Client: The residue that catches my eye on this target, the filamentation induced by cAMP protein Fic from Bacillota, is an arginine. It closes the glycine-rich stretch of the Fic signature motif, and more arginines lie nearby. These are the two chains I start from.
Target: MSIKFATKLQIILKGIDDENARRYRKEKVVISGAEHIPPNPIKISEQMEELINWYYEAGQDLHSVERAAKLHTDLVKIHPFIDGNGRTARVLLNFELMKDDYPIVIIKNEDRVRYYEALDKAHITEDYNDFIKLIVEASNRSLDLYLDLI
Starting minibinder: QEEEEAEEAMQMGLQLAILLKYLLEDADFDDDNDEEFKKIAIEASEAAKAFMNDPSPEGFKKILSVLKQGDSPEFELFYALFEDVLDEIIRSQ

Computed backbone of the complex, before any changes:
Amino acid sequence: MSIKFATKLQIILKGIDDENARRYRKEKVVISGAEHIPPNPIKISEQMEELINWYYEAGQDLHSVERAAKLHTDLVKIHPFIDGNGRTARVLLNFELMKDDYPIVIIKNEDRVRYYEALDKAHITEDYNDFIKLIVEASNRSLDLYLDLI
Amino acid sequence: QEEEEAEEAMQMGLQLAILLKYLLEDADFDDDNDEEFKKIAIEASEAAKAFMNDPSPEGFKKILSVLKQGDSPEFELFYALFEDVLDEIIRSQ
Repeated sequence: MSIKFATKLQIILKGIDDENARRYRKEKVVISGAEHIPPNPIKISEQMEELINWYYEAGQDLHSVERAAKLHTDLVKIHPFIDGNGRTARVLLNFELMKDDYPIVIIKNEDRVRYYEALDKAHITEDYNDFIKLIVEASNRSLDLYLDLI
Repeated sequence: QEEEEAEEAMQMGLQLAILLKYLLEDADFDDDNDEEFKKIAIEASEAAKAFMNDPSPEGFKKILSVLKQGDSPEFELFYALFEDVLDEIIRSQ
């Protein structure tokens, strides 16, 4: 499973450019309450390609949690889609964590302010520590959730 | 060995179903107004919950059929992984 799962994720990130590129926004956007301003639409394809290349290259040198956090956060930084950027990023975060056998992460509404503040800090300063701390804490809560469901 | 692979694939399927269920509960997190997404996500969450209560390849196929109705990056990502897990489950039986 792990080899096939990893290959499938890599194919999705690299080989679906045409399918996901058709969903790329064509308008400039701002993120409410954030200092970071996403790129002009004409640069989205280039920046998405750079993100995917990073994932297959330098990203593989990172610890799994760091790689997953950067994958999520840099996707949101580009903000490529009209809608669903945050949800797509959270899905990719979890698929990367699951690939390496980490618990899933569910970020709840009570963490919303902290989540957006950590993302904006990472987008502006490239300091992902606050976001990574949030991910680790949310992962611990997911373990408690599994225990309650049993 | 093939039984171990089937069990591992079913466990991966359960983890994906749990994640899918909670993704819907996050739908209002980003102030998202996409009603088509929410409609399909509700149906997908219900299918995932049913699968979690009674895991089976048929329940997994139901999840896939719902995900295929959506036209969004997250549904395509889920579909691709669920399909791969289903293929592994079937191959191992």
How does the starting design meet that arginine?

Consultant: The arginine is Arg87 of the target. The binder's Glu74, on helix 4, forms a salt bridge with it, and so does Asp32, in the loop after helix 1, although Asp32 also lies near the target's Asp83, a like charge. Close by, the binder's Phe29 sits among the target's Arg90, Lys108, Asn109, Arg112, Tyr115 and Tyr116. Greasy residues on helices 1 and 4 cover the target's Val91 and Phe95. All of this is modelled: the structures are predictions, and each verdict on binding is computed from them, not measured. The starting design is the first template, and a mutation stays only if its design ranks higher.

Client: Take Glu74 first. What does E74N do, made together with E88I near the end of helix 4?

Consultant: The pair is predicted to bind worse, so the template stays. Glu74 has a salt bridge with the target's Arg87 and a hydrogen bond to Thr88. Asn74 keeps the hydrogen bond and still touches Arg87, but it has no charge to pair with the arginine, which may be the cost. Ile88 also loses the contact Glu88 has with the target's Met1, so the blame can't be assigned to either mutation.

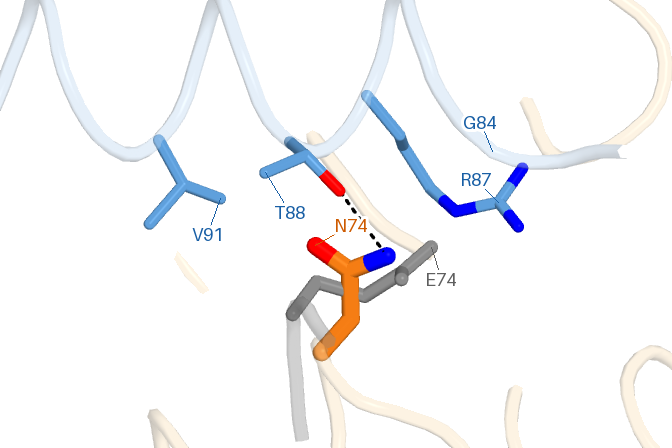
Close-up of E74N, with the old side chain gray, the new one orange and the target's Gly84, Arg87, Thr88 and Val91 blue. The close-ups each come from a single predicted structure, whose polar contacts are dashed; the text counts only contacts that most of the models share.

Client: And a greasy residue there, E74L, alongside D32K in the loop?

Consultant: This design ranks lower, and the template is unchanged. Leu74 lies against the target's Arg87 and Val91 but gives up the salt bridge and the hydrogen bond to Thr88. Lys32 rests on Asp83, its opposite charge, yet Asp32's salt bridge with Arg87 is gone. Together the two mutations strip both acids away from Arg87, a likely reason for the drop, though neither is tested alone.

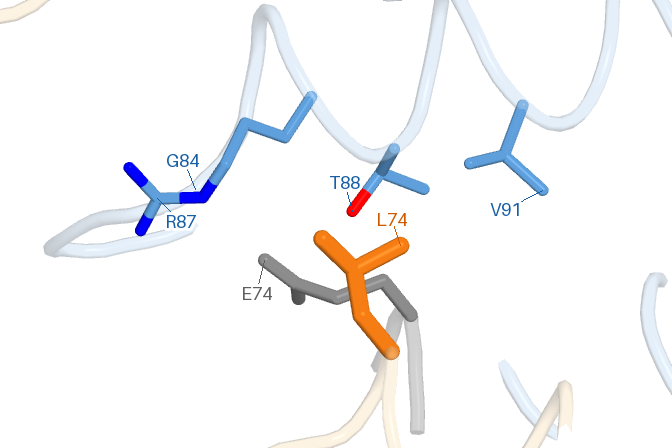
Close-up of E74L beside the target's Gly84, Arg87, Thr88 and Val91.

Client: What if position 32 becomes neutral instead, D32V, with L14K in the middle of helix 1?

Consultant: That pair is predicted to boost binding, and it becomes the new template. Val32 only grazes the target's Arg87, but it no longer sets a negative charge beside Asp83, which may help. The binder's Asp30 now forms a salt bridge with Arg87 in its place. Leu14 has no lasting contact, whereas Lys14 lies along the target's Leu149. The gain belongs to the pair, since neither mutation is isolated.

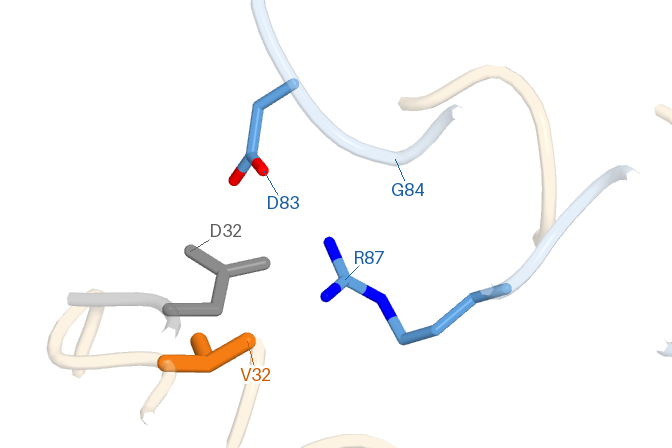
Close-up of D32V beside the target's Asp83, Gly84 and Arg87.

Client: Now two acids on helix 4 change length: E74D and D84E. How does that design fare?

Consultant: It underperforms the template in silico and is dropped. Asp74 keeps its salt bridge with the target's Arg87, so nothing obvious is lost there. Asp84 sits against the target's Phe5 and Lys8 and pairs with the lysine, while the longer Glu84 merely skims Lys8 and Ile11. That lost charge pair may matter, but the two mutations come together.

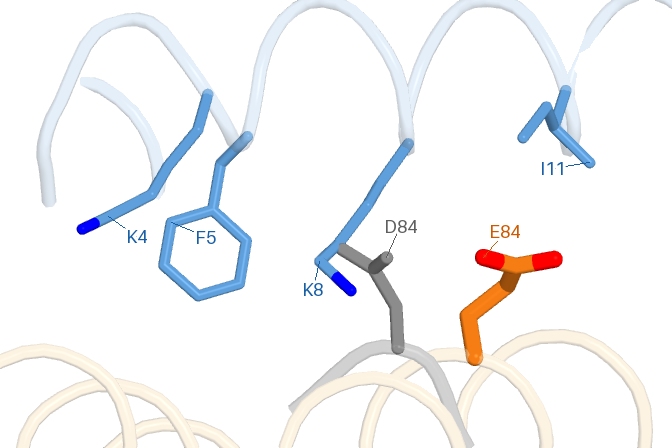
Close-up of D84E beside the target's Lys4, Phe5, Lys8 and Ile11.

Client: Next, P73E at the start of helix 4, with K14P in helix 1?

Consultant: Predicted binding is far worse, and the template holds. Pro73 covers the target's Phe81, while Glu73 does little more than brush Arg23. Pro14 loses the contact Lys14 makes with Leu149. Proline also tends to disrupt a helix when placed in its middle, so K14P is a plausible culprit, but the pair doesn't prove it.

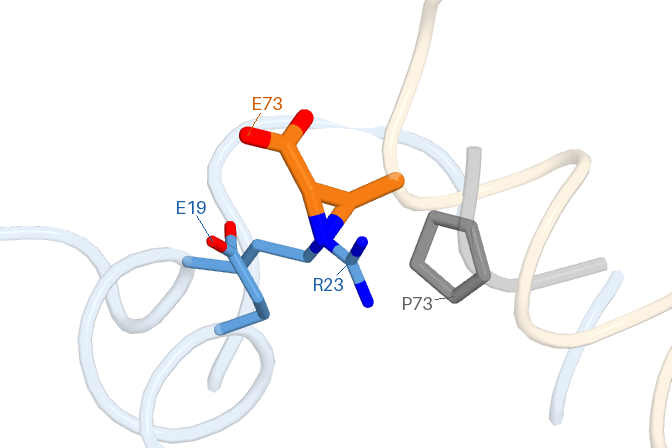
Close-up of P73E beside the target's Glu19 and Arg23, with the old binder laid onto the new pose.

Client: Helix 2 has Phe37 near Arg87. What about F37Y, with S65A on helix 3?

Consultant: The design outperforms the template in silico and replaces it. Phe37 hardly reaches the target's Arg87, whereas Tyr37 rests against it and hydrogen-bonds to it. The added hydroxyl, a polar group beside a charged one, is the likely benefit. Position 65 has no steady contact with the target before or after, so the contacts point to F37Y, though the two aren't separated.

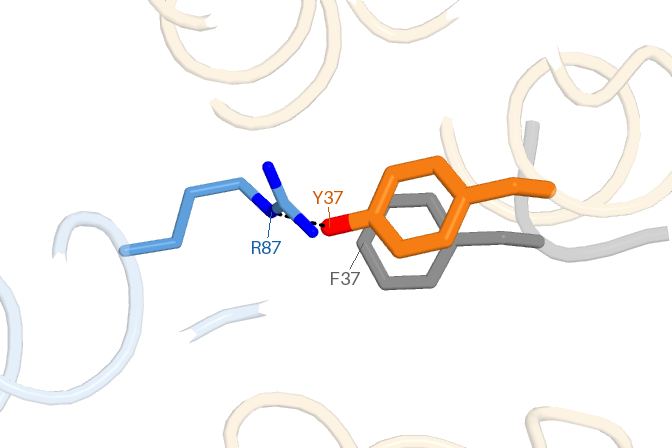
Close-up of F37Y beside the target's Arg87.

Client: Near the start of helix 1, what does E5W do by itself?

Consultant: It is predicted to be deleterious, and the template stays. Glu5 forms a salt bridge with the target's Lys4. Trp5 finds no steady partner, so a charge pair is probably traded for an exposed greasy ring.

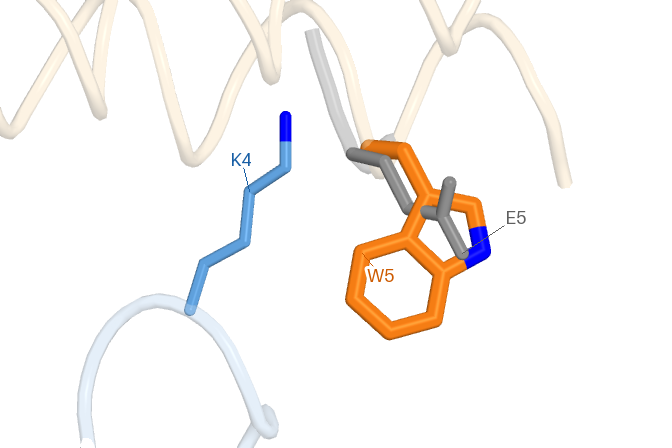
Close-up of E5W beside the target's Lys4.

Client: Leu81 on helix 4 faces the target's Phe95. What happens if it shrinks, L81A alone?

Consultant: This one ranks higher and becomes the template. Ala81 still touches Phe95. Around it, the binder's Leu19 now meets Phe95 too, Ile18 reaches Leu145 and Lys14 lies on Leu149, while Met12 lets go of Phe95 and Leu19 of Val91. A smaller side chain may relieve crowding here, but that is an inference.

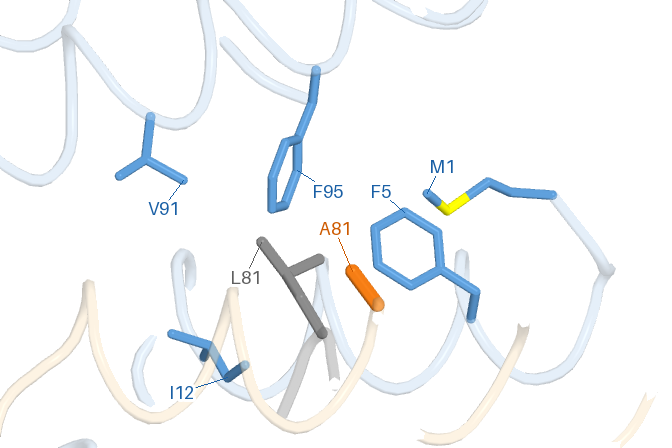
Close-up of L81A beside the target's Met1, Phe5, Ile12, Val91 and Phe95.

Client: Does the same trimming work across the way, on helix 1, with L16V?

Consultant: No, L16V is predicted to diminish binding, and the template is kept. Val16 still touches the same two target residues as Leu16, Phe95 and Met98. It is smaller, though, and may fill the space between them less well. Lys14 and Ile18 also lose their contacts with Leu149 and Leu145.

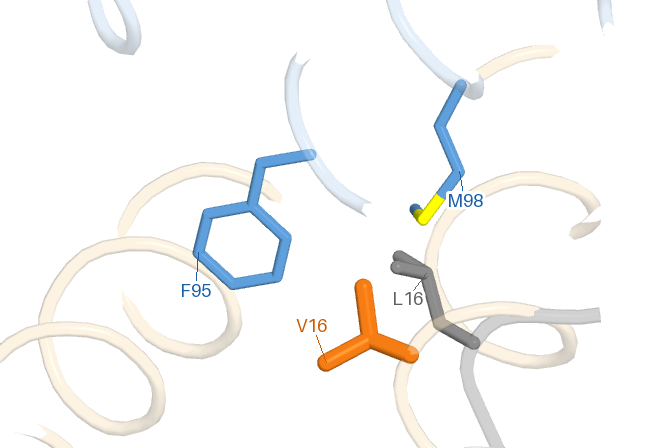
Close-up of L16V beside the target's Phe95 and Met98.

Client: One turn further along helix 1, what about L19M, paired with M52Q on helix 2?

Consultant: The pair is predicted to bind worse, so it isn't carried forward. Met19 keeps all of Leu19's contacts, with the target's Asn94, Phe95 and Ile104, and adds Val91. Residue 52 only skirts Leu149 in either form. Nearby, Gln15 loses Tyr146 and Asp26 its packing against Arg90, but the contacts don't clearly explain the result.

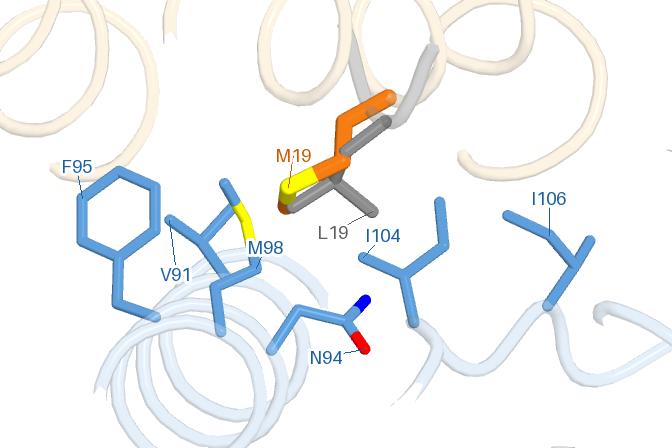
Close-up of L19M beside the target's Val91, Asn94, Phe95, Met98, Ile104 and Ile106.

Client: Asp71, in the loop before helix 4, faces two arginines. What do D71Y and E25I, the latter on helix 1, do together?

Consultant: They lower the ranking, and the template stands. Asp71 forms salt bridges with the target's Arg22 and Arg23, despite having Glu19 near. Tyr71 only leans on Arg22, and the binder's Glu76 loses its own salt bridge with Arg23. Losing negative charge opposite two arginines is the likely harm. Residue 25 makes only glancing contact either way, so E25I looks less important but isn't cleared.

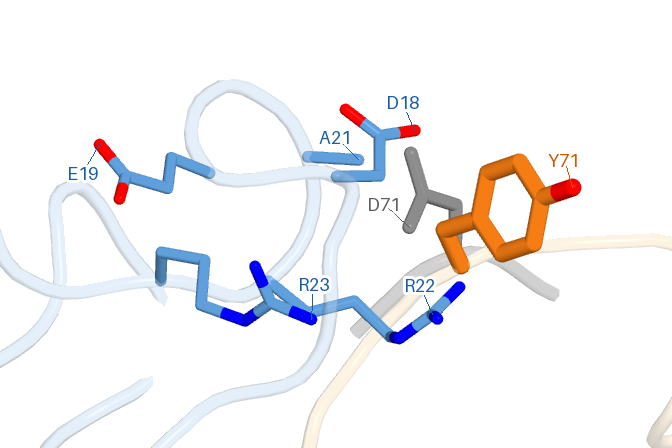
Close-up of D71Y beside the target's Asp18, Glu19, Ala21, Arg22 and Arg23.

Client: Two aromatics on helix 1, then: D26Y and M12F?

Consultant: In silico the design underperforms, and nothing changes in the template. Tyr26 touches the target's Arg90 and Ile106 and hydrogen-bonds to Asn94, but the salt bridge from Asp26 to Arg90 is gone. Phe12 keeps Met98 and adds Met1 and Phe5. More contacts don't rescue the pair. The lost charge pairing may outweigh them, though the two mutations can't be told apart.

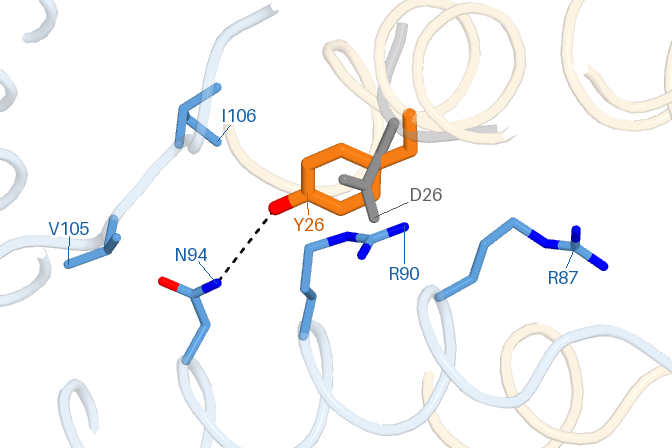
Close-up of D26Y beside the target's Arg87, Arg90, Asn94, Val105 and Ile106.

Client: What if an acid stays an acid, with D31E alone in the loop after helix 1?

Consultant: The mutation is predicted to be neutral, so the template stays as it is. Asp31 has a salt bridge with the target's Arg112, and Glu31 keeps it while also lying against the arginine. The charge is probably what counts here, and either length supplies it.

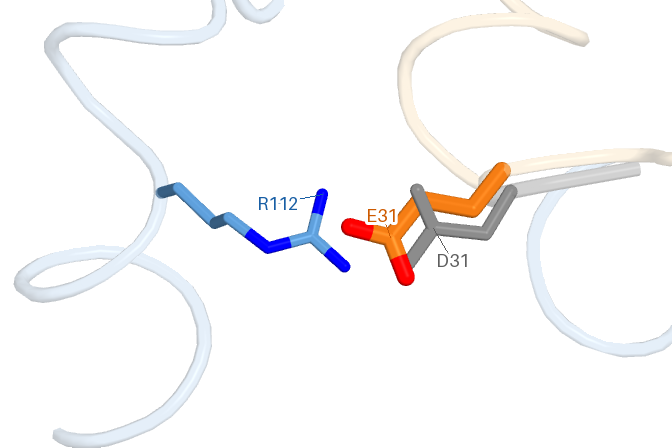
Close-up of D31E beside the target's Arg112.

Client: On helix 4, what does E76I do, together with Y37H on helix 2?

Consultant: That design is predicted to bind worse and is set aside. Glu76 pairs with the target's Arg23 and rests on Ile12, though Glu19 is an unfriendly neighbor. Ile76 just grazes Asn20 and Arg23. His37 keeps the hydrogen bond to Arg87 but not Tyr37's packing. The missing charge opposite Arg23 is a likely factor, but either mutation could contribute.

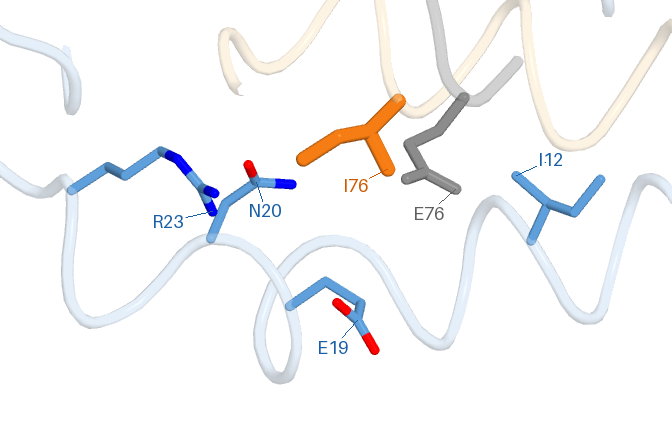
Close-up of E76I beside the target's Ile12, Glu19, Asn20 and Arg23.

Client: Phe29 sits in that crowded pocket. What do F29R and S72E, in the loop before helix 4, do?

Consultant: They are predicted to diminish binding, and the template remains. Phe29 touches seven target residues: Arg90, Ile107, Lys108, Asn109, Arg112, Tyr115 and Tyr116. Arg29 holds only Asn109, and it brings positive charge to a patch that is already positive, a probable reason for the loss. Glu72 gains a salt bridge with Arg87, but Asp30 loses its own. The mutations aren't separated.

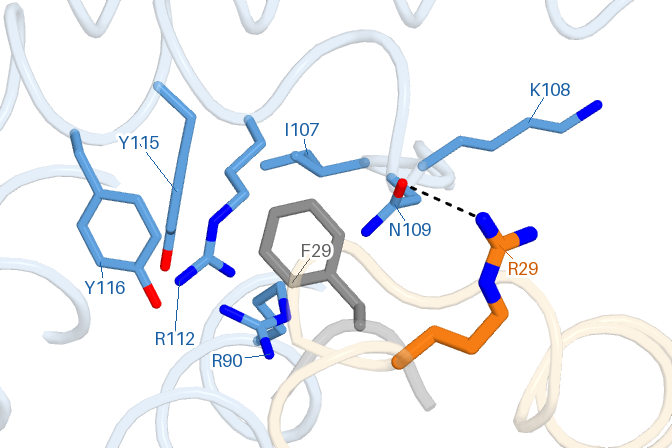
Close-up of F29R beside the target's Arg90, Ile107, Lys108, Asn109, Arg112, Tyr115 and Tyr116.

Client: Lengthening Asp30, at the end of helix 1, gives D30E. How does it do with I18F?

Consultant: It ranks lower, so the template is unchanged. Asp30 forms salt bridges with the target's Arg87 and Arg90, and its side chain also hydrogen-bonds to the backbone of Arg87. Glu30 keeps only the Arg90 salt bridge, though it still touches both arginines. Phe18 retains Ile18's contacts with Ile104, Leu145 and Leu149. The weaker hold on Arg87 may explain the drop, but I18F could share in it.

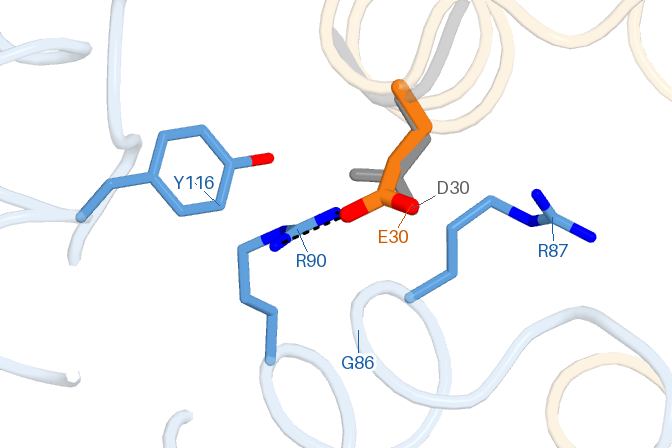
Close-up of D30E beside the target's Gly86, Arg87, Arg90 and Tyr116.

Client: Back to Asp84 on helix 4. What about D84H, with Q11I on helix 1?

Consultant: The pair is predicted to be deleterious and goes no further. In this template Asp84 hydrogen-bonds to the target's Ser2, backbone included, and rests on Phe5. His84 turns to Lys8 and Ile12 and loses those hydrogen bonds, which may be the cost. Residue 11 barely meets Leu149 before or after, but its share remains untested.

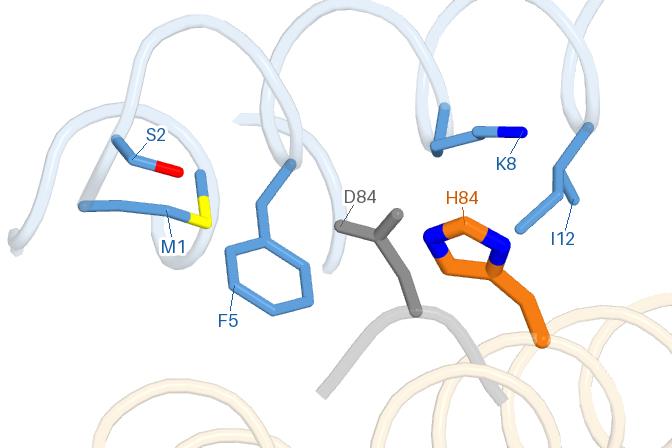
Close-up of D84H beside the target's Met1, Ser2, Phe5, Lys8 and Ile12.

Client: And a large aromatic at the same place, D84W on its own?

Consultant: It is predicted to bind worse, and the template stays. Trp84 makes only slight contact with the target's Met1, so the hydrogen bonds to Ser2 and the contact with Phe5 both disappear. The binder's Asp87 also loses its salt bridge with Lys4. A bulky, uncharged ring seems a poor substitute for a small acid here.

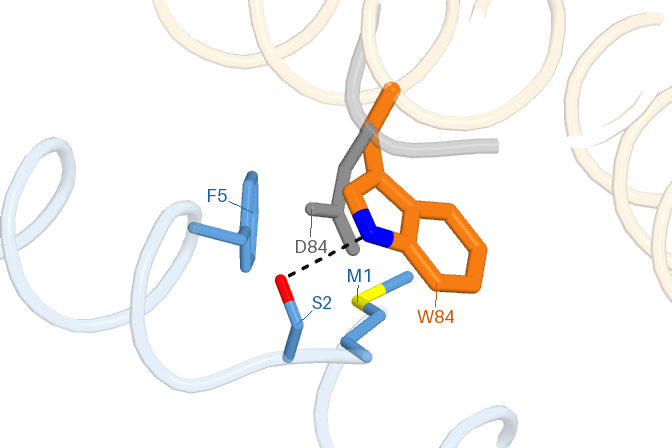
Close-up of D84W beside the target's Met1, Ser2 and Phe5.

Client: So which design stands at the end, and what sets it apart from the start?

Consultant: The best is the template carrying L14K, D32V, F37Y, S65A and L81A, and it is predicted to bind far better than the starting design.
Final design: QEEEEAEEAMQMGKQLAILLKYLLEDADFDDVNDEEYKKIAIEASEAAKAFMNDPSPEGFKKILAVLKQGDSPEFELFYAAFEDVLDEIIRSQ

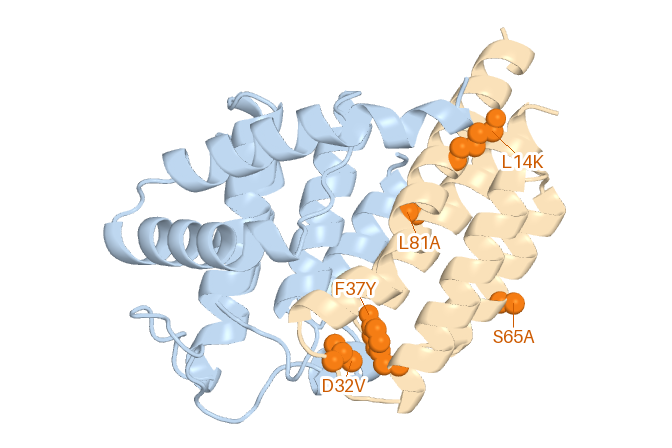
The whole final complex, with the target pale blue, the binder pale orange and the side chains that differ from the start as orange spheres.

Client: What does this target want from a binder, then?

Consultant: Above all, the predictions favor acids facing its many basic residues. Asp26 and Asp30 serve Arg90, Asp30 and Glu74 serve Arg87, Asp31 serves Arg112, and Asp71 and Glu76 serve Arg23. Replacing any of these with a neutral residue goes with a lower ranking, though always in a pair. Length matters unevenly: D31E alone is neutral, while E74D and D30E sit in losing pairs. Asp84 is best left alone, since Trp fails there by itself and Glu and His fail in company.

An acid isn't welcome everywhere. Beside the target's Asp83, Val32 belongs to a winning pair, while Lys32 belongs to a losing one. Tyr37 suits Arg87, with polarity and an aromatic ring in one side chain.

The greasy core needs fitted sizes. Leu16 is better than Val against Phe95 and Met98, yet Ala is better than Leu at 81. Leu19, Leu77 and Phe78 complete the cover over Val91 and Phe95, and Phe29 fills the pocket around Arg112 and Tyr116, where an added positive charge looks unwise. At the edges, avoid swapping a charged residue for a large ring, as E5W shows, and be wary of proline within helix 1. Where mutations came in pairs, treat the lesson as a lead to test singly.